# Nanobody mutations against a streptococcal DegV family protein

The target is a DegV family protein from Streptococcus.

Target sequence: MSYEEVVTEITAYQTKTKLLFVLAKVDNLVKNGRLSKLVGAVVGLLNIRMVGEASQDGKLELLQKARGAKKSLIAAFDELIKAGYVGGQIIIAHRNNLKFCQQFSEMVREKFPQAVIEVIPTSGLCSFYAEENGLLIGYEIQ

Starting nanobody, numbered sequentially along the chain: DVQLVESGGGLVQPGGSLRLSCAASESIFEDNVLAWYRQGPGEQRELVAVILDNGRILYADSVKGRFTISRDNAKNMVYLLMSNLRPEDTAVYYCNRFFERPWGQGTQVTVSS

The predicted pose of the binder on its target:
């Protein structure tokens, strides 16, 4: 299943849900043509994490950069709020970084005590594109 | 908030040159990763040139050897000198810090015979 197929399937299944991602590495996205070589080179040279979203047509849109893990969670949380999350269901998928997920979950729970939070490991193609220490965040909006 | 004003676009023949300019309302270019992007009709915005915070410059393969990014920190300006322009370079051009918001209005470059 390609990246485009994964994003499309998730988006099409729930029209009131959105997908954010936090990526420490973007190598596989570049190799598969989802990000330009120039973007990949800059991300690699700066050792930055990227926060992005899946657009409604399933395309990848990069929203912010962050230096360091903690700042990337703050950036992702900022984008979650801007996108309209108000405390509904949220699914946080990780690749080998449960602690990172727990930190983000604490941020969500602190602001939205009513949030229904589920933390799961990534699998298959999602794990491939998320790469080591990546995070995928699927959430409801009203 | 920071405002970005791109200028210098226009209609030019293939093989021609243009120099794009970018001014920010505040002194935000010093110590930042600075970039030019472009967006063709119906396409996503693509990164074409970058000055890293250590001064290293990178270009997209499609413009390498033809475009030159530079900056003048004293004037709070970033430039894109485009030479040997091709119809494929037709787009709205934007400057910004690397993956920051907000975006300016951009400046239209049209390469047409």
């Amino acid at each position: 299943m390609s990246y485009e197929e994964v994003v499309t399937e998730i988006t099409a299944y729930q029209t009131k849900t959105k997908l954010l991602f936090v990526l420490a590495k973007v190598d596989n996205l570049v190799k598969n043509g989802r990000l330009s070589k120039l973007v990949g080179a800059v991300v690699g040279l700066l050792n930055i994490r990227m926060v992005g979203e899946a657009s409604q047509d399933g395309k990848l849109e990069l929203l912010q950069k962050a230096r360091g893990a903690k700042k990337s969670l703050i950036a992702a949380f900022d984008e979650l709020i801007k996108a309209g999350y108000v405390g509904g269901q949220i699914i946080i998928a990780h690749r080998n970084n449960l602690k990172f997920c727990q930190q983000f979950s604490e941020m969500v729970r602190e602001k939205f005590p009513q949030a229904v939070i589920e933390v799961i490991p990534t699998s298959g193609l999602c794990s491939f594109y998320a790469e080591e220490n990546g995070l995928l965040i699927g959430y409801e909006i009203q | 908030d920071v405002q970005l004003v791109e200028s210098g676009g226009g209609l030019v023949q293939p093989g021609g040159s243009l120099r794009l300019s970018c001014a920010a309302s505040e002194s935000i270019f010093e110590d930042n990763v600075l970039a030019w992007y472009r967006q063709g009709p119906g396409e996503q915005r693509e990164l074409v040139a970058v000055i890293l915070d250590n001064g290293r410059i990178l270009y997209a393969d499609s413009v390498k050897g033809r475009f030159t990014i530079s900056r003048d920190n004293a004037k709070n300006m970033v430039y894109l000198l485009m030479s040997n322009l091709r119809p494929e370079d037709t787009a709205v051009y934007y400057c910004n810090r690397f993956f920051e918001r907000p975006w300016g209005q951009g400046t239209q470059v049209t390469v047409s015979s």

All structures and binding effects here come from computer prediction, not from laboratory tests.

## The binder's face against the target helix

Step 1 is Val50→Tyr + Phe99→Arg. The binder's Val50, in CDR2, touches target Leu38 and Val42, while Phe99, in CDR3, touches target Val39, Met50 and Leu62. The predicted outcome is a greatly destabilized complex. No reliable pose emerges. Tyrosine may crowd the helix, and arginine brings charge to a nonpolar patch.

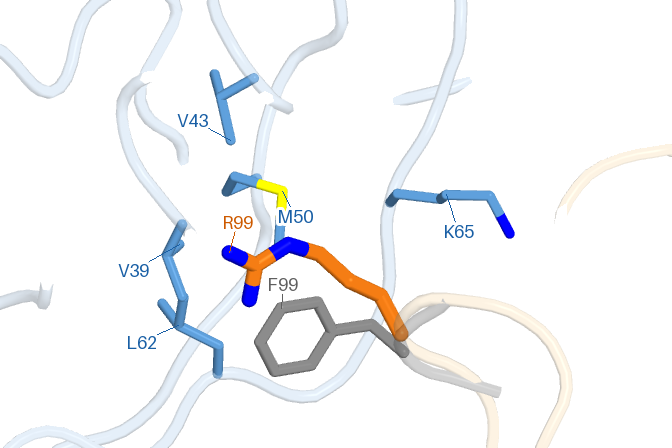
Phe99→Arg, overlaid on the parent's pose near target Val39, Met50 and Leu62, with the old side chain gray, the new one orange and target residues blue. The close-ups each come from a single predicted structure, whose polar contacts are dashed; the discussion ignores those that don't recur across predictions.

Step 2 is Leu52→Gly + Leu58→Ile, both in CDR2. Leu52 rests against target Val42 and Leu45, and Leu58 against target Leu38. Predicted binding worsens sharply. The binder has no dependable placement, perhaps because glycine removes a side chain that covers the helix.

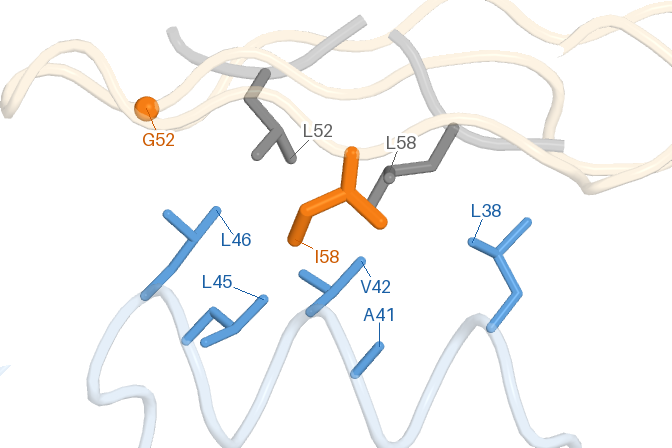
Leu58→Ile and Leu52→Gly beside target Leu38, Val42 and Leu45.

Step 3 is Val33→Ile + Val50→Trp + Asp53→Trp. Val33, in CDR1, touches target Leu46, Val50 meets target Leu38 and Val42, and Asp53 forms a salt bridge with target Arg67. Applied to the parent, these mutations are predicted to strongly disfavor binding. The pose is uncertain. Two bulky rings may not fit, and Trp53 cannot form the salt bridge.

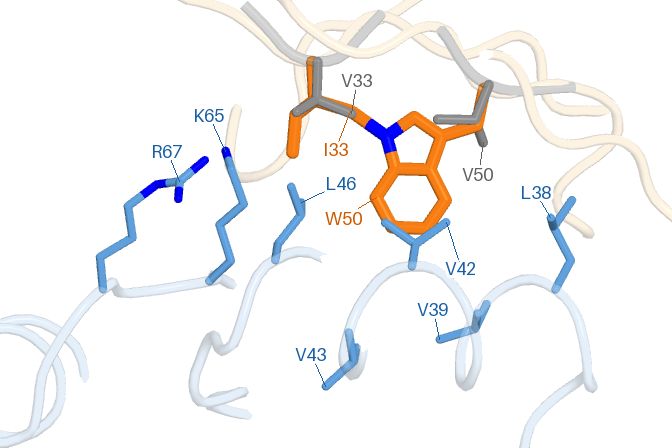
Val50→Trp and Val33→Ile, overlaid on the parent's pose near target Leu38, Val42 and Leu46.

Step 4 is Leu52→Tyr + Leu58→Phe + Phe98→Leu. Both leucines lie along the target helix. Phe98, in CDR3, touches target Val42, Ile48 and Lys65, and has a backbone hydrogen bond with that lysine. The variant is expected to fall short of the parent. Tyr52 shifts to target Leu46, which the binder's Val33 leaves, and Phe58 adds target Leu45. Leu98 keeps only target Val42 and the hydrogen bond. The new rings may disturb the fit along the helix.

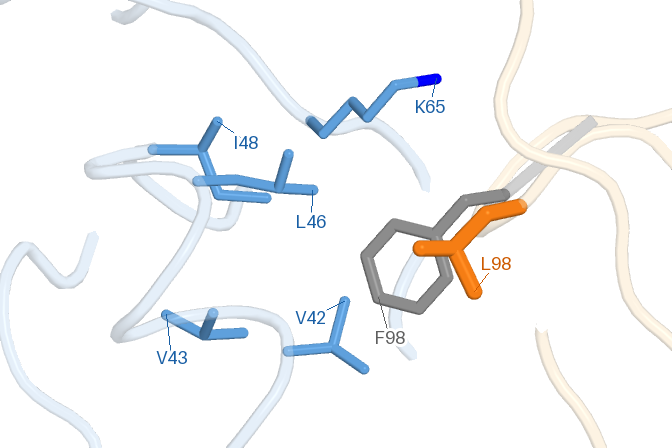
Phe98→Leu near target Val42, Ile48 and Lys65.

Step 5 is Val33→Pro + Arg56→Pro + Leu58→Val. The old residues touch target Leu46, Leu45 and Leu38, respectively. The mutations leave predicted binding about unchanged, and the parent is retained. Pro33 and Val58 keep their partners, while Pro56 loses contact. Smaller nonpolar residues apparently suffice at 33 and 58, and Arg56 seems dispensable.

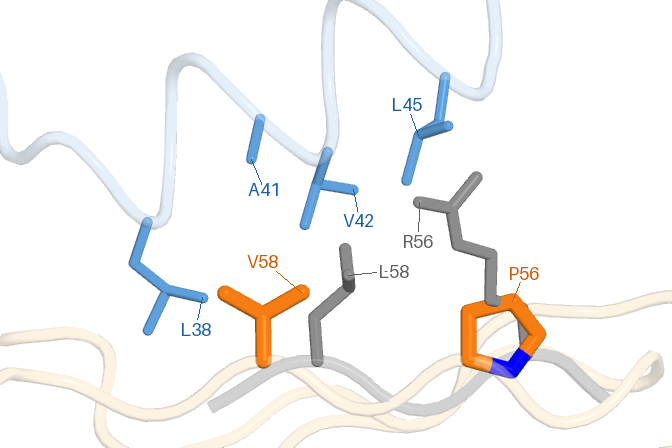
Leu58→Val and Arg56→Pro beside target Leu38 and Leu45.

## CDR2 and the neighboring loops

Step 6 is Asn32→Trp + Asn54→Asp + Ile57→Pro, at CDR1 and CDR2 positions without lasting target contact. Compared with the parent, this binder shows a predicted loss of affinity. The new residues make no lasting contact either, but the binder's Arg56 leaves target Leu45 and Phe98 no longer rests against target Lys65. An indirect change in loop shape is plausible.

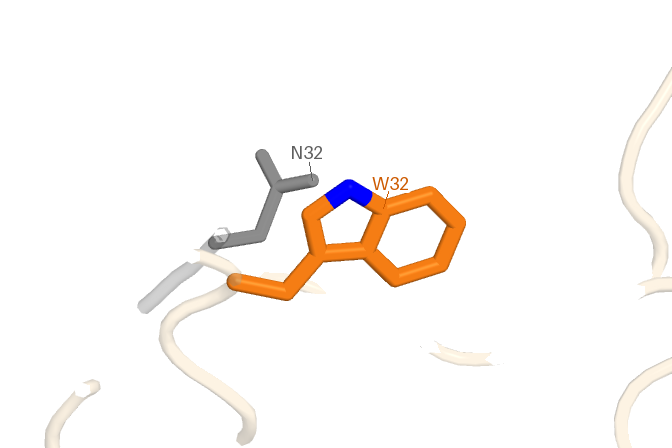
Asn32→Trp, with no target residue near enough to draw.

Step 7 is Val50→Phe + Leu58→Pro + Phe99→Ile. Val50 and Leu58 share target Leu38, and Phe99 meets target Val39, Met50 and Leu62. The computed outcome is a much less stable complex. No trustworthy pose results. Each aromatic residue at 50 has accompanied this result, suggesting limited room, although proline could also distort CDR2 and isoleucine lacks the ring's reach.

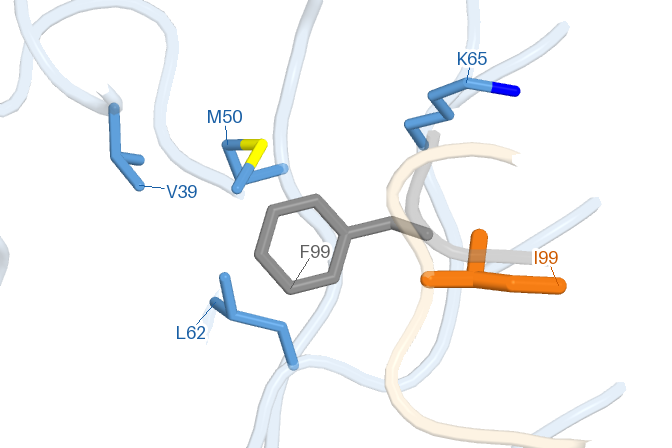
Phe99→Ile near target Val39, Met50 and Leu62.

Step 8 is Ile57→Lys + Leu58→Val + Arg101→Glu. Ile57 has no regular partner, Leu58 touches target Leu38, and Arg101, in CDR3, pairs with target Glu79 while lying near target Lys82. Modelled binding worsens greatly. The binder cannot be placed reliably. Since Val58 is tolerated in step 5, suspicion falls on Lys57 or on Glu101, which could repel the target glutamate.

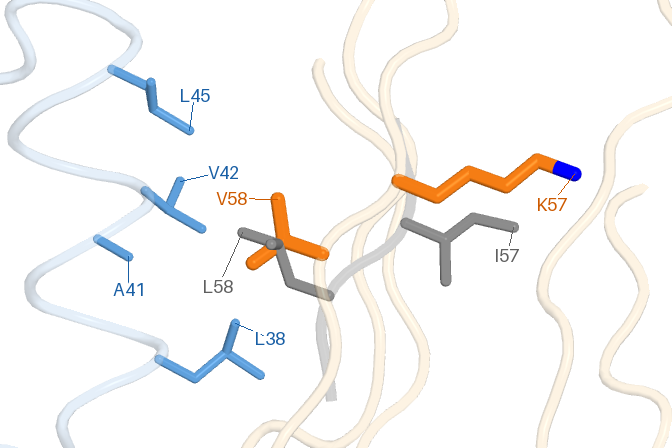
Leu58→Val and Ile57→Lys near target Leu38 and Leu45.

## CDR3 between the target's helix and strands

Step 9 is Tyr59→Asp + Phe98→Val. Tyr59, in CDR2, only grazes target Leu38, while Phe98 touches target Val42, Ile48 and Lys65. Applied to the parent, the pair is predicted to favor binding, and this variant becomes the parent. Asp59 remains marginal, and Val98 keeps target Val42 and the backbone hydrogen bond. The binder's Phe99 gains target Val42, Val43 and Ile48, so the neighboring ring may use the vacated space. Neither mutation can be credited alone.

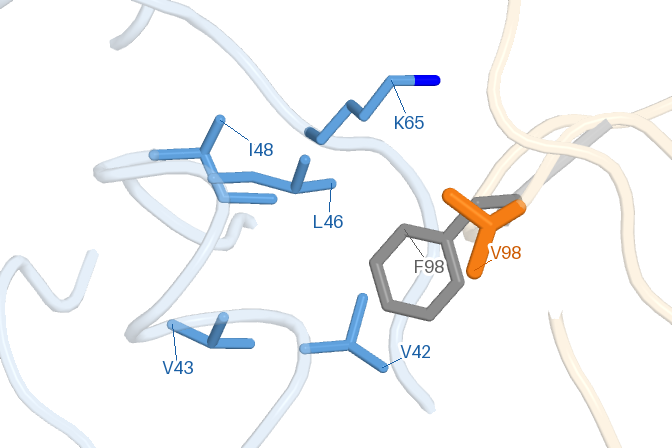
Phe98→Val near target Val42, Val43, Ile48 and Lys65.

Step 10 is Leu52→Ala + Arg56→Asn + Phe99→Pro. In the new parent, Leu52 and Arg56 touch target Leu45, and Phe99 spans a patch including target Val39, Ile48, Met50 and Leu62. The variant is expected to fall far short of the parent. Its pose is unresolved, probably because so much nonpolar surface is removed and proline constrains CDR3.

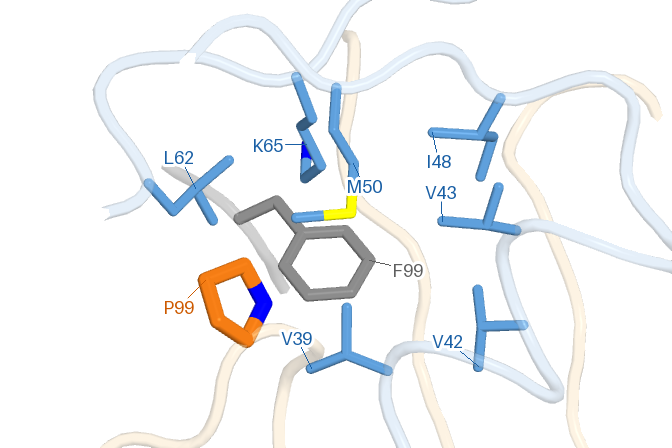
Phe99→Pro among target Val39, Val43, Ile48, Met50 and Leu62.

Step 11 is Asn54→Asp + Val98→Phe + Glu100→Arg. Asn54 has no lasting contact, Val98 touches target Val42, and Glu100 forms a salt bridge with target Lys65. The mutations strengthen predicted binding, and all are carried forward with Asp59. Asp54 stays out of contact. The restored Phe98 reaches target Val42, Val43, Ile48, Met50 and Lys65. Arg100 lies against target Gln64, despite the like charge of nearby target Lys82, and the binder's Asp31 takes over the Lys65 salt bridge. Broader burial of the ring and rearranged charge pairs may both help.

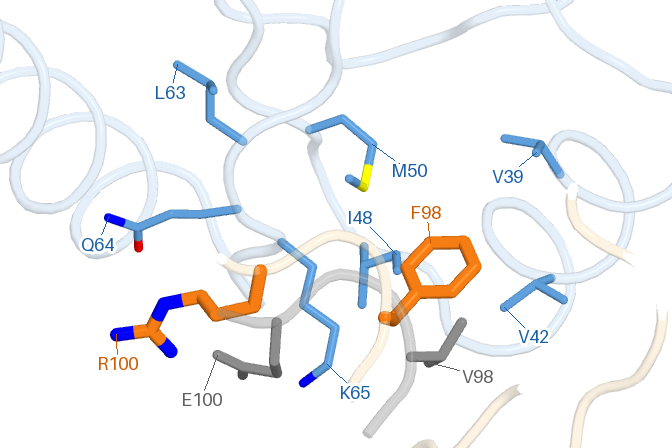
Val98→Phe and Glu100→Arg near target Val42, Ile48, Met50, Gln64 and Lys65.

Step 12 is Phe99→Trp + Arg100→Tyr. Phe99 now touches target Val39 and Leu62, and Arg100 touches target Gln64. Compared with the parent, this binder shows a large predicted loss of affinity. Trp99 adds target Val43 and Met50, but the binder's Phe98 loses that methionine and Asp31 loses its salt bridge. Tyr100 only brushes target Lys65. The larger ring may gain contacts at its neighbor's expense.

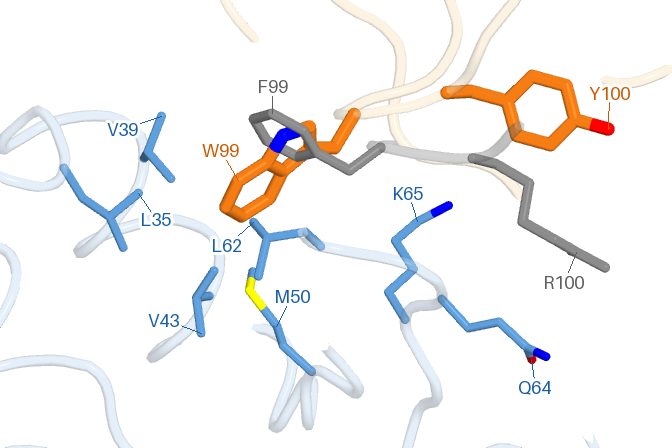
Phe99→Trp and Arg100→Tyr near target Val39, Met50, Leu62 and Lys65.

Step 13 is Leu52→Ala + Gly55→Glu + Arg100→Glu. Leu52 now touches target Leu46, Gly55 has no regular partner, and Arg100 meets target Gln64. The predicted outcome is a strongly destabilized complex. Ala52 and Glu55 make no lasting contact, and Glu100 takes target Lys65 from the binder's Asp31. Swapping salt bridges probably cannot repay the lost helix contact, and replacing glycine may strain CDR2.

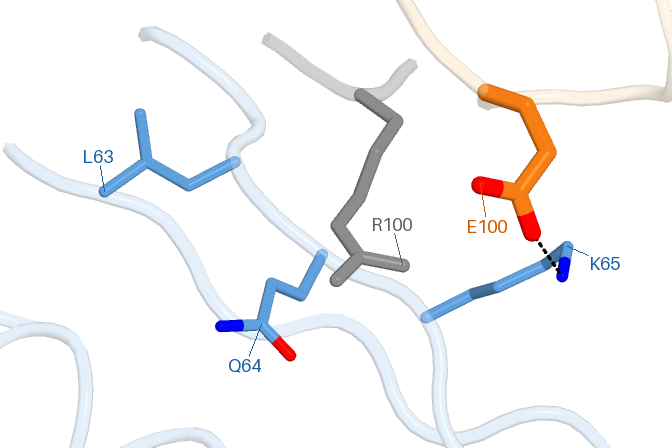
Arg100→Glu beside target Gln64 and Lys65.

Step 14 is Phe99→Leu + Arg100→Gly, replacing the residues that meet target Val39, Leu62 and Gln64. Predicted binding worsens considerably. Leu99 touches target Met50, Leu62 and Lys65 but misses Val39, and Gly100 has no lasting contact. The binder's Phe98 loses target Met50, and Arg101 loses its salt bridges, which in this parent are with target Glu53 and Glu61. A smaller side chain and a flexible glycine may unsettle the whole loop.

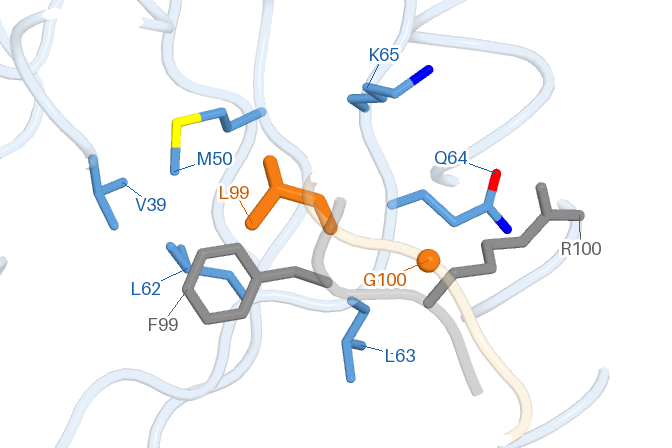
Phe99→Leu and Arg100→Gly near target Val39, Met50, Leu62 and Gln64.

## CDR1, CDR3 and the target's charged residues

Step 15 is Asp31→Asn + Leu52→Phe. Asp31, in CDR1, pairs with target Lys65, and Leu52 touches target Leu46. Applied to the parent, the mutations are predicted to disfavor binding. Phe52 covers target Val42, Leu45 and Leu46, but neutral Asn31 loses contact, and the binder's Arg101 trades target Glu53 and Glu61 for Glu79. The extra nonpolar contact apparently does not offset the disrupted charge pairs.

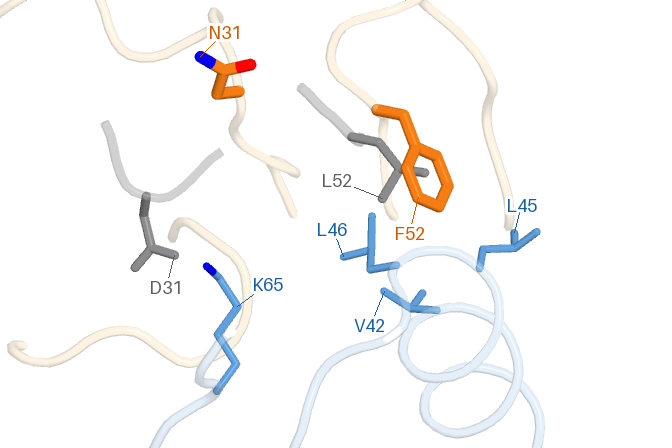
Leu52→Phe and Asp31→Asn near target Val42, Leu45, Leu46 and Lys65.

Step 16 is Asp31→Ser + Arg101→Gln. Asp31 pairs with target Lys65, and Arg101 with target Glu53 and Glu61. The variant is expected to bind far more weakly than the parent. Neither neutral replacement holds a contact. With no other contacts changing, the missing salt bridges are the likely cause, though their separate shares are unknown.

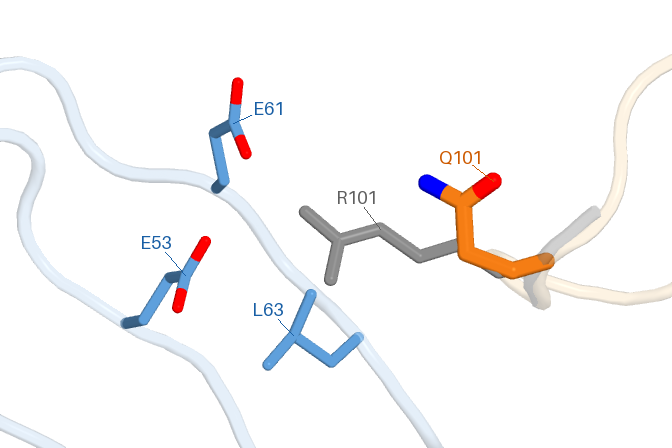
Arg101→Gln near target Glu53 and Glu61.

Step 17 is Asp31→Tyr + Leu52→Thr + Phe99→Tyr. Asp31 pairs with target Lys65, Leu52 touches target Leu46, and Phe99 touches target Val39 and Leu62. The mutations greatly weaken predicted binding. No credible pose is found. Besides removing a charge, they bring hydroxyl groups to nonpolar sites, where burying them may be costly.

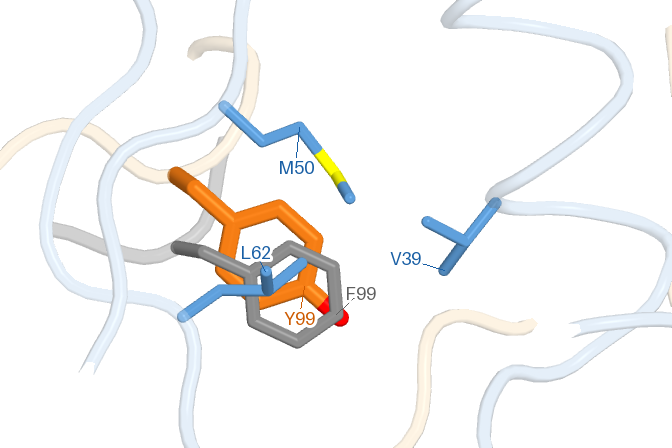
Phe99→Tyr near target Val39, Met50 and Leu62.

Step 18 is Asp59→Tyr + Phe99→Leu + Arg100→Gly. Asp59 skims target Leu38, while the CDR3 pair meets target Val39, Leu62 and Gln64. Compared with the parent, this binder shows a large computed loss of affinity. Tyr59 stays marginal, Leu99 touches only target Met50 and Lys65, and Gly100 has no partner. The binder's Asp31 loses target Lys65, and Arg101 loses target Glu53. As in step 14, the CDR3 mutations probably dominate.

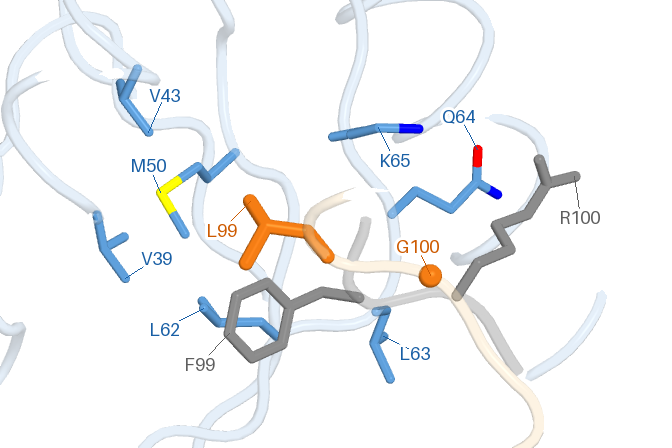
Phe99→Leu and Arg100→Gly near target Met50, Leu62, Gln64 and Lys65.

## The interface as a whole

The best design comes from step 11 and differs from the start by Asn54→Asp + Tyr59→Asp + Glu100→Arg. It is predicted to bind far better than the start, with a confidently modelled interface.

Final sequence: DVQLVESGGGLVQPGGSLRLSCAASESIFEDNVLAWYRQGPGEQRELVAVILDDGRILDADSVKGRFTISRDNAKNMVYLLMSNLRPEDTAVYYCNRFFRRPWGQGTQVTVSS

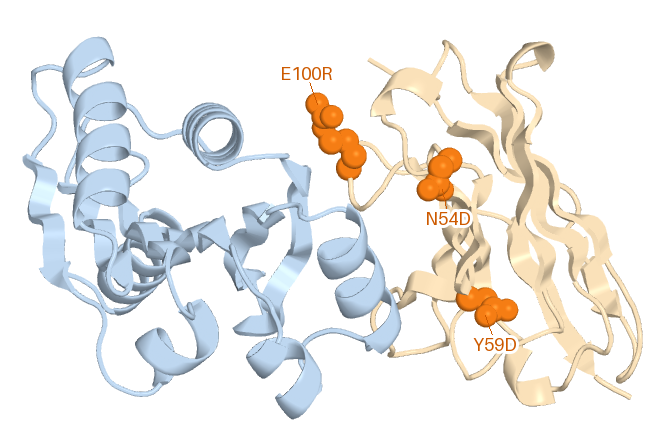
The final complex, with the target pale blue, the binder pale orange and side chains that differ from the start as orange spheres.

The predictions favor a nonpolar core flanked by complementary charges. Because every step combines mutations, preferences at single positions remain inferences.

Along the target helix from Leu38 to Leu46, they favor aliphatic binder residues: framework Leu47, a compact Val50, Leu52 and Leu58. In CDR3, they favor Phe98 against target Val42, Val43, Ile48 and Met50, and Phe99 against target Val39 and Leu62. Position 98 can also accept valine, whereas every replacement of Phe99 accompanies a large predicted loss.

Around this core, they favor an acidic residue at binder position 31 for target Lys65, arginine at 101 for target Glu53 and Glu61, and arginine at 100 beside target Gln64. The binder's Asp54 and Asp59 are carried along without a clear role in the contacts.

The changes to avoid are aromatic rings at binder position 50, shrinking or enlarging Leu52, replacing Phe99 or Arg100, and removing the charge at 31 or 101. Extra contacts at one position do not ensure better predicted binding, especially when neighboring residues lose theirs.